Editing a nanobody against ribosomal silencing factor RsfS

The starting design was a 126-residue nanobody whose three CDR loops lay against ribosomal silencing factor RsfS from Chloroflexota.

Target sequence: MNQSLRDAAQDARLAVDLASEAIASDILLLDISTSSDFADYFVIMSASSVRQINSLSESIDKGLRDSGLTRHHKEGIASSGWVLLDFGDLIIHIFGIEQREHYNLESAWSQATEVIRLQ

Starting nanobody: QVQLVESGGGPVEAGGSLRLSCAASGRTRRISQMAWFRQAPGKEREFLSVLNFITKTTSIADSVKGRFTMSRDPAKITVYLQMNGLKPEDTAVYYCAARNGLGLYFAEDEDQYDDWGQGTQVTVSS

Residues are numbered sequentially along each chain, not by an antibody scheme. Every structure and every verdict on binding here came from computation, not measurement.

In CDR1, Arg29 formed salt bridges with target Asp40 and Asp89, and Arg30 with target Asp86. CDR2 met the target's aromatic Phe38, Trp82 and Trp109. In CDR3, Leu102 and Leu104 rested on target strands carrying hydrophobic Trp82, Leu84 and Ile91 alongside acidic Glu75 and Asp86. Each variant was made from, and compared with, the best design so far, called the template.

1. Leu102Pro changed the CDR3 leucine lying against target Leu84, Asp86 and Ile91. Predicted binding was about the same, and the template stayed. Proline traded target Ile91 for Phe38, so one hydrophobic contact may have offset another.

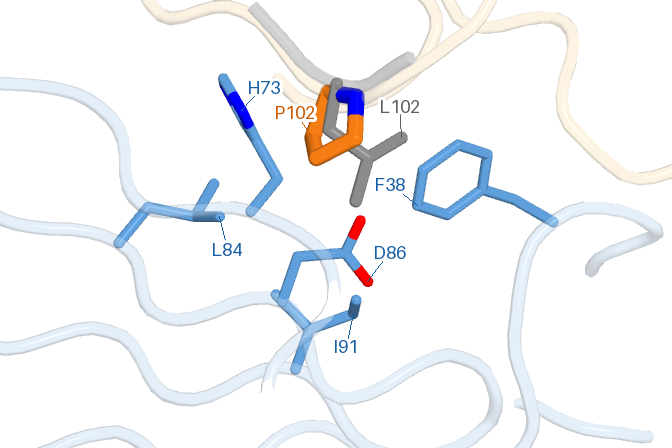
Leu102Pro, with the old side chain in gray, the new in orange, and target Phe38, His73, Leu84, Asp86 and Ile91 in blue. Throughout, dashed lines are the polar contacts of just the one model drawn; only those that persist from model to model count as bonds in the text.

2. Ile54Met replaced a CDR2 residue that touched target Phe38 and Trp82 and hydrogen-bonded through its backbone to Trp109. The variant was predicted to bind about equally well and was set aside. Methionine kept those contacts and reached target Leu84 and His93, while binder Leu102 gained a backbone hydrogen bond to target His73. The cost of ordering a flexible side chain may have cancelled these gains.

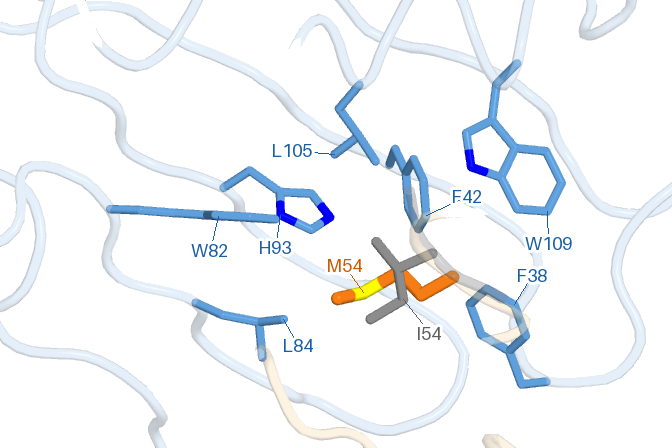
Ile54Met among target Phe38, Phe42, Trp82, Leu84, His93, Leu105 and Trp109.

3. Phe53Ile removed a CDR2 ring that only grazed target Phe38 and Trp109. This gave a poorer predicted binder, which was dropped. Isoleucine still brushed target Trp109. So small a contact change explains little; perhaps the ring supported the loop's shape.

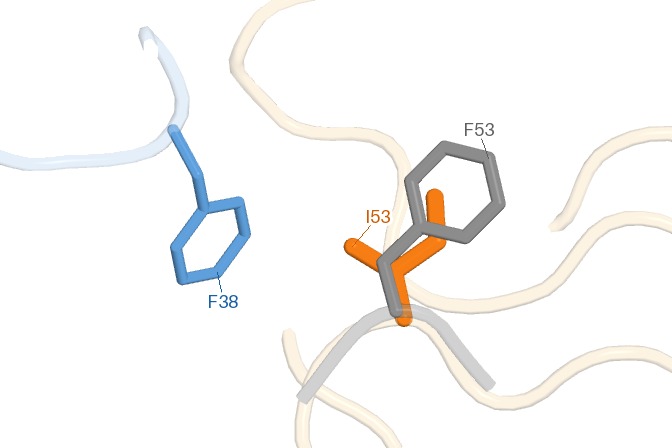
Phe53Ile beside target Phe38.

4. Ile54Pro altered the CDR2 isoleucine that met target Phe38 and Trp82 with its side chain and Trp109 with its backbone. The variant was predicted to bind far worse and was discarded. It could not be placed reliably on the target, leaving its contacts unknown. Proline lacks an amide hydrogen and restricts the backbone, so it may have disrupted the hydrogen bond or bent the loop.

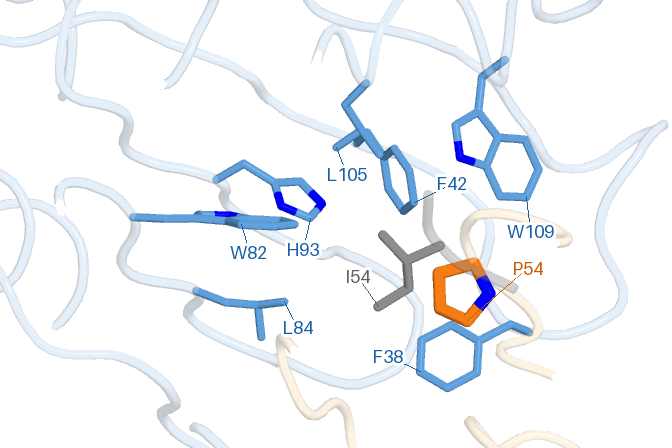
Ile54Pro with target Phe38, Phe42, Trp82, Leu84, His93, Leu105 and Trp109.

5. Phe53Thr put a small polar residue where the CDR2 ring had skimmed target Phe38 and Trp109. Predicted binding worsened, so phenylalanine stayed. Threonine kept both faint contacts, and binder Arg29 gained one with target Ala39. Both replacements tried here were smaller and beta-branched, suggesting that the loop needed phenylalanine's bulk or shape.

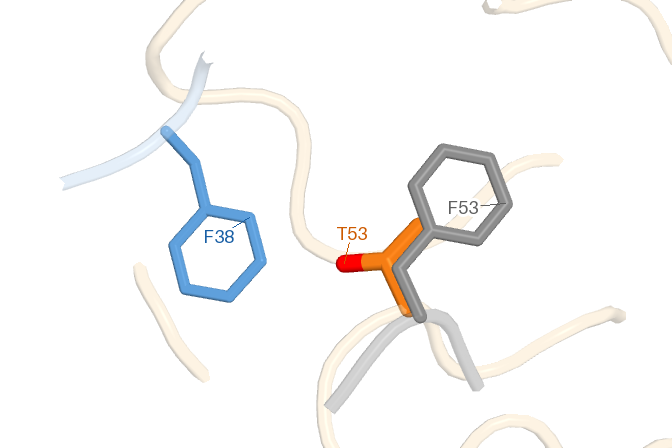
Phe53Thr beside target Phe38.

6. Leu102Tyr introduced an aromatic ring at the CDR3 position contacting target Leu84, Asp86 and Ile91. The result was a poorer predicted binder and was not kept. Tyrosine added target Phe38 to those contacts, and binder Arg30 gained a hydrogen bond to the backbone of target Gly88. These additions do not explain the decline, though the ring may have crowded the site.

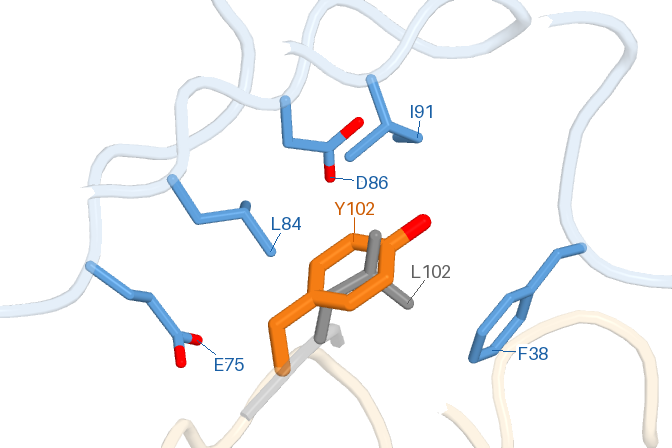
Leu102Tyr among target Phe38, Glu75, Leu84, Asp86 and Ile91.

7. Ile31Asp placed a negative charge in CDR1, where isoleucine had lightly touched target Phe38. Predicted binding hardly moved, and the template stood. Aspartate had no consistent partner. Elsewhere, the binder gained contacts with target Phe38, Phe42 and Phe95 and lost some with Trp82 and Glu75, apparently an even exchange.

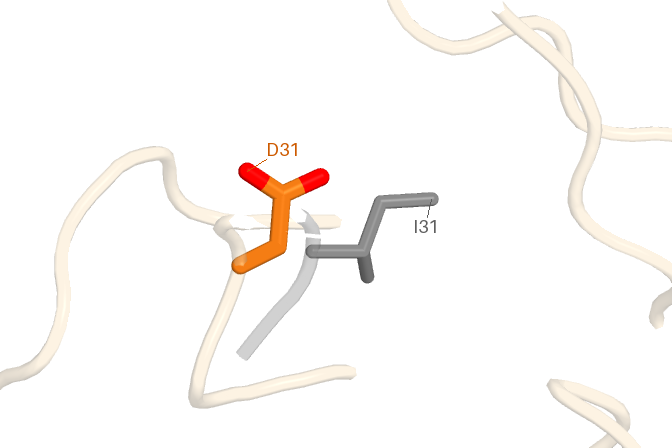
Ile31Asp, with no target residue near enough to be drawn.

8. Tyr105Ser shortened a CDR3 side chain that hydrogen-bonded to target Ser80. The variant was a comparable predicted binder and was not adopted. Serine made no lasting contact, suggesting that the bond contributed little, as is common when water can substitute for a partner.

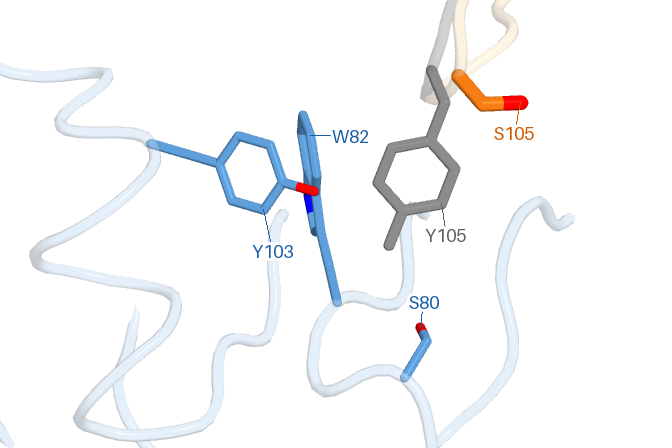
Tyr105Ser near target Ser80, Trp82 and Tyr103.

9. Tyr105Phe removed only the hydroxyl from the same partner of target Ser80. Predicted binding again held level, and tyrosine remained. Phenylalanine merely brushed target Ser80 and Tyr103, further evidence that the hydrogen bond was dispensable.

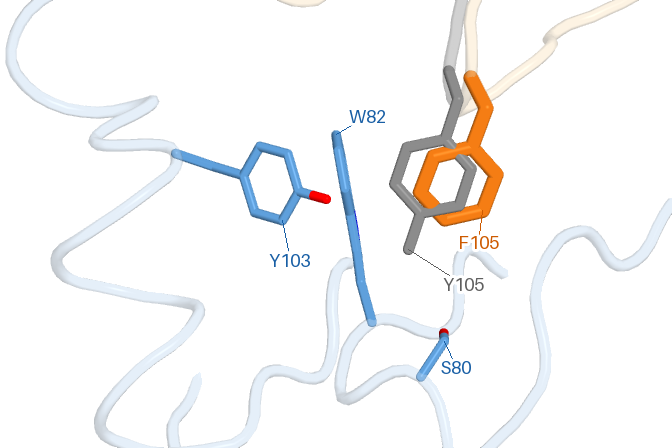
Tyr105Phe near target Ser80, Trp82 and Tyr103.

10. Gly103Thr added a side chain where CDR3 had scarcely reached target Glu75. This variant was predicted to bind better and became the template. Threonine pressed against the glutamate and hydrogen-bonded to it, a likely source of the gain because hydroxyls are good donors to carboxylates. Binder Arg30 also gained hydrogen bonds to the target backbone at Phe38 and Gly88. Binder Ile54 shifted from target Trp82 to Phe42, while binder Thr55 and Leu102 lost contact with target Trp82 and Asp86, respectively.

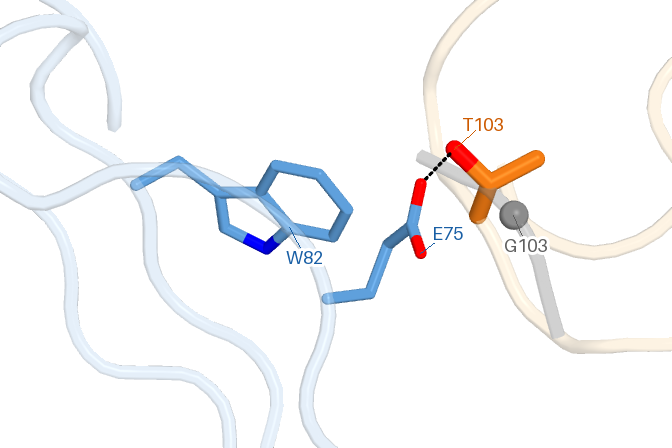
Gly103Thr beside target Glu75 and Trp82.

11. Lys56Arg changed a CDR2 residue that hydrogen-bonded to the backbone of target Ala108 and lay along Trp109. With predicted binding essentially unchanged, lysine was retained. Arginine preserved both interactions and added a hydrogen bond to the backbone of target Ser35. Either long, positively charged donor seemed to serve.

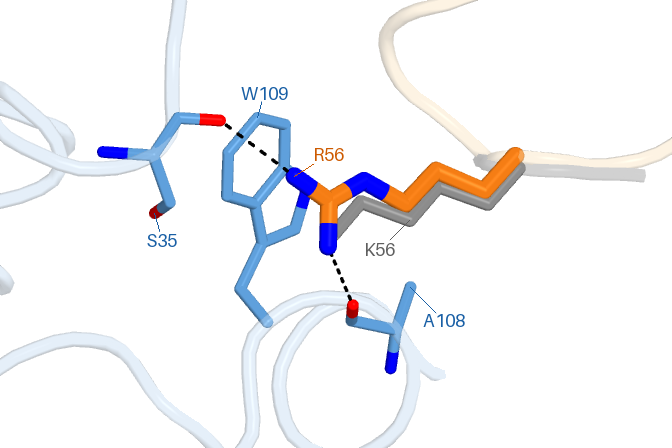
Lys56Arg with target Ser35, Ala108 and Trp109.

12. Leu102Ile moved the branch point of a CDR3 side chain that now touched target Phe38, Leu84 and Ile91. The variant was predicted to bind worse and was dropped. Isoleucine added target Asp86, but binder Thr103 lost its packing against target Glu75, and binder Tyr105 lost target Gly76 and Ser80. Branching beside the backbone may have displaced these neighbors.

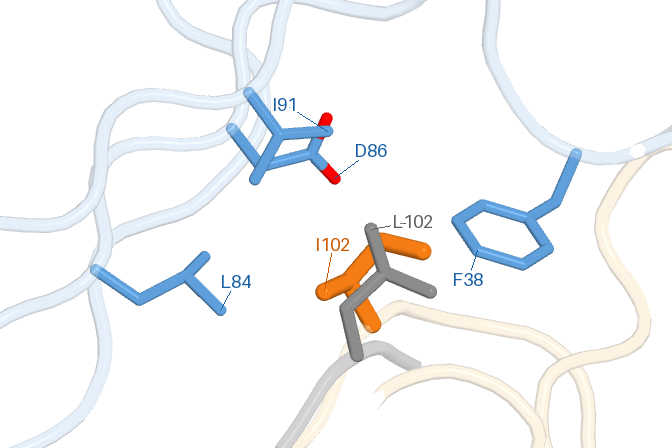
Leu102Ile among target Phe38, Leu84, Asp86 and Ile91.

13. Tyr105Leu replaced the CDR3 ring that now rested on target Gly76 and Trp82 while hydrogen-bonding to Ser80. Predicted binding was similar, leaving the template in place. Leucine kept only target Trp82. Binder Leu102 regained target Asp86, and binder Arg30 lost both bonds to the target backbone. Position 105 again appeared tolerant.

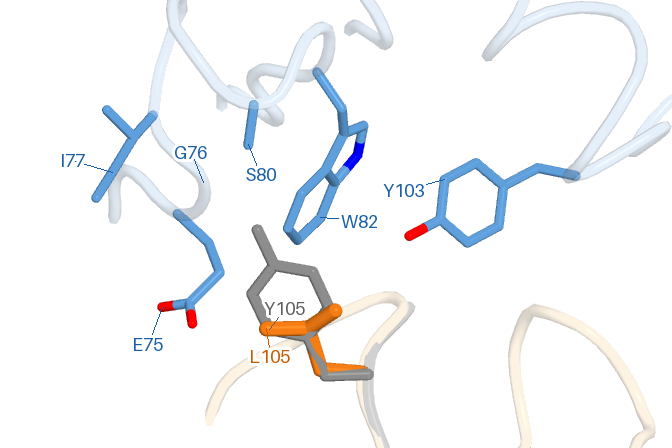
Tyr105Leu with target Glu75, Gly76, Ile77, Ser80, Trp82 and Tyr103.

14. Lys56Leu removed the charge from the CDR2 residue that bonded to the backbone of target Ala108 and leaned on Trp109. A poorer predicted binder resulted, and lysine stayed. Leucine touched both target residues but made no hydrogen bond, and binder Arg30 and Tyr105 lost hydrogen bonds too. Since arginine was tolerated, this position probably needed a donor, a positive charge or both.

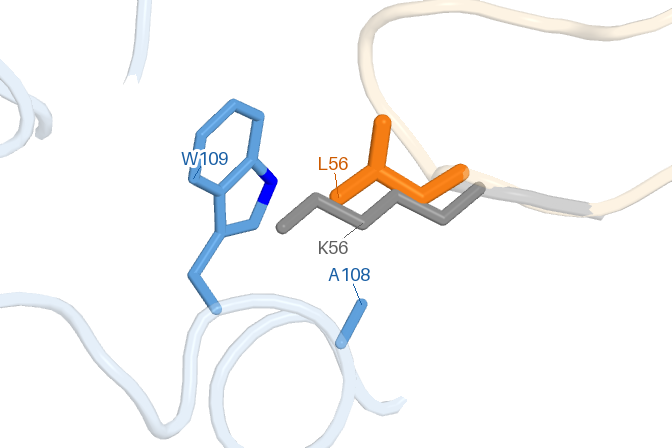
Lys56Leu beside target Ala108 and Trp109.

15. Leu102Pro was tried on the template carrying Thr103, where the leucine contacted target Phe38, Leu84 and Ile91. The variant was a better predicted binder and became the template. Proline held all three contacts and added target Asp86, although binder Arg30 lost its bond to target Phe38. The same edit had been neutral beside Gly103, so proline's rigidity may have helped by steadying the threonine against target Glu75.

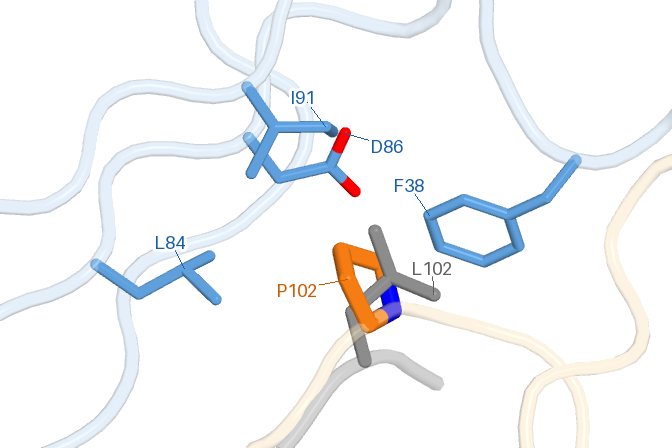
Leu102Pro among target Phe38, Leu84, Asp86 and Ile91.

16. Gly101Ile placed a branched hydrophobic side chain where CDR3 had only grazed target Phe38. Predicted binding improved, and the edit was carried forward. Isoleucine settled against target His73 and Glu75, probably covering unused surface while stiffening the loop. Binder Arg30 recovered its bond to target Phe38, binder Ile54 reached target Leu105, and binder Thr55 met target Tyr103.

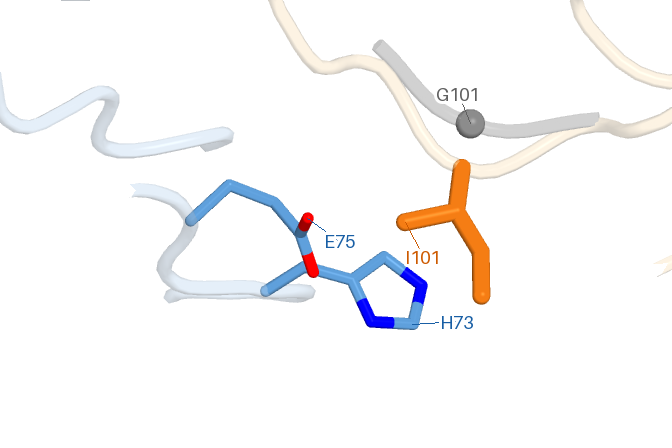
Gly101Ile beside target His73 and Glu75.

17. Leu104Tyr enlarged a CDR3 residue nestled among target Trp82, Leu84, Phe95 and Tyr103. The variant was predicted to bind worse and was not kept. Tyrosine touched target Glu75, Trp82 and Leu84 and hydrogen-bonded to the Trp82 backbone, but left Phe95 and Tyr103. CDR2 also lost contacts with target Phe42, Leu105 and Tyr103. The larger ring probably fitted this hydrophobic cluster poorly, costing more than one hydrogen bond repaid, even with new contacts from binder Pro102 to target His73 and binder Tyr105 to target Glu75.

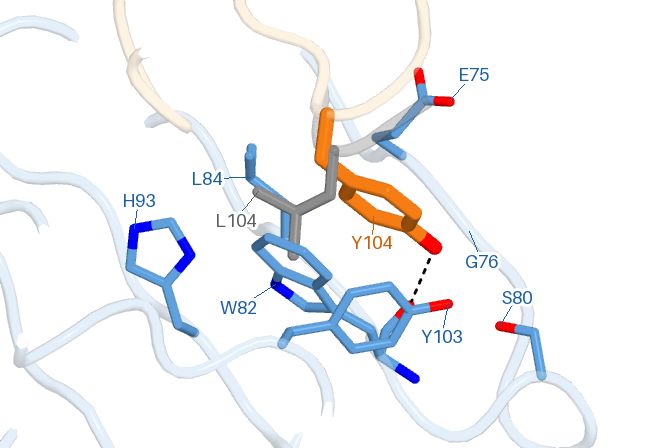
Leu104Tyr with target Glu75, Gly76, Ser80, Trp82, Leu84, His93 and Tyr103.

The best design was variant 16, combining Gly101Ile, Leu102Pro and Gly103Thr. It was predicted to bind far better than the start, with a confidently modelled interface.

Final nanobody: QVQLVESGGGPVEAGGSLRLSCAASGRTRRISQMAWFRQAPGKEREFLSVLNFITKTTSIADSVKGRFTMSRDPAKITVYLQMNGLKPEDTAVYYCAARNIPTLYFAEDEDQYDDWGQGTQVTVSS

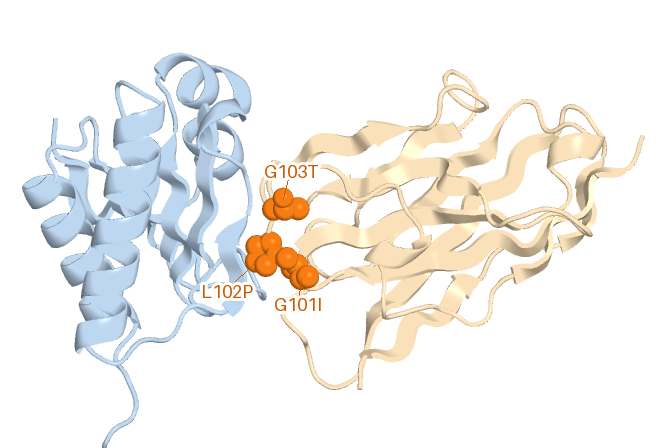
The final complex, with the target in pale blue, the binder in pale orange and side chains that differ from the start as orange spheres.

Against this target, the predictions favored a CDR3 fitted closely to the strands: hydrophobic Ile101 on target His73 and Glu75, compact Pro102 over target Leu84, Asp86 and Ile91, the Thr103 hydroxyl at target Glu75, and aliphatic Leu104 in the cluster around target Trp82 and Phe95. In CDR2, they favored phenylalanine at 53, a hydrophobic residue at 54 whose backbone could bond to target Trp109, and a long, positively charged donor at 56 for the backbone of target Ala108. Binder Arg30 anchored CDR1 at target Phe38 and Gly88, the original salt bridges having disappeared.

Binder positions 31 and 105 tolerated the edits tried. The predictions disfavored tyrosine at 102 or 104, isoleucine at 102, smaller branched residues at 53, leucine at 56 and, most strongly, proline at 54.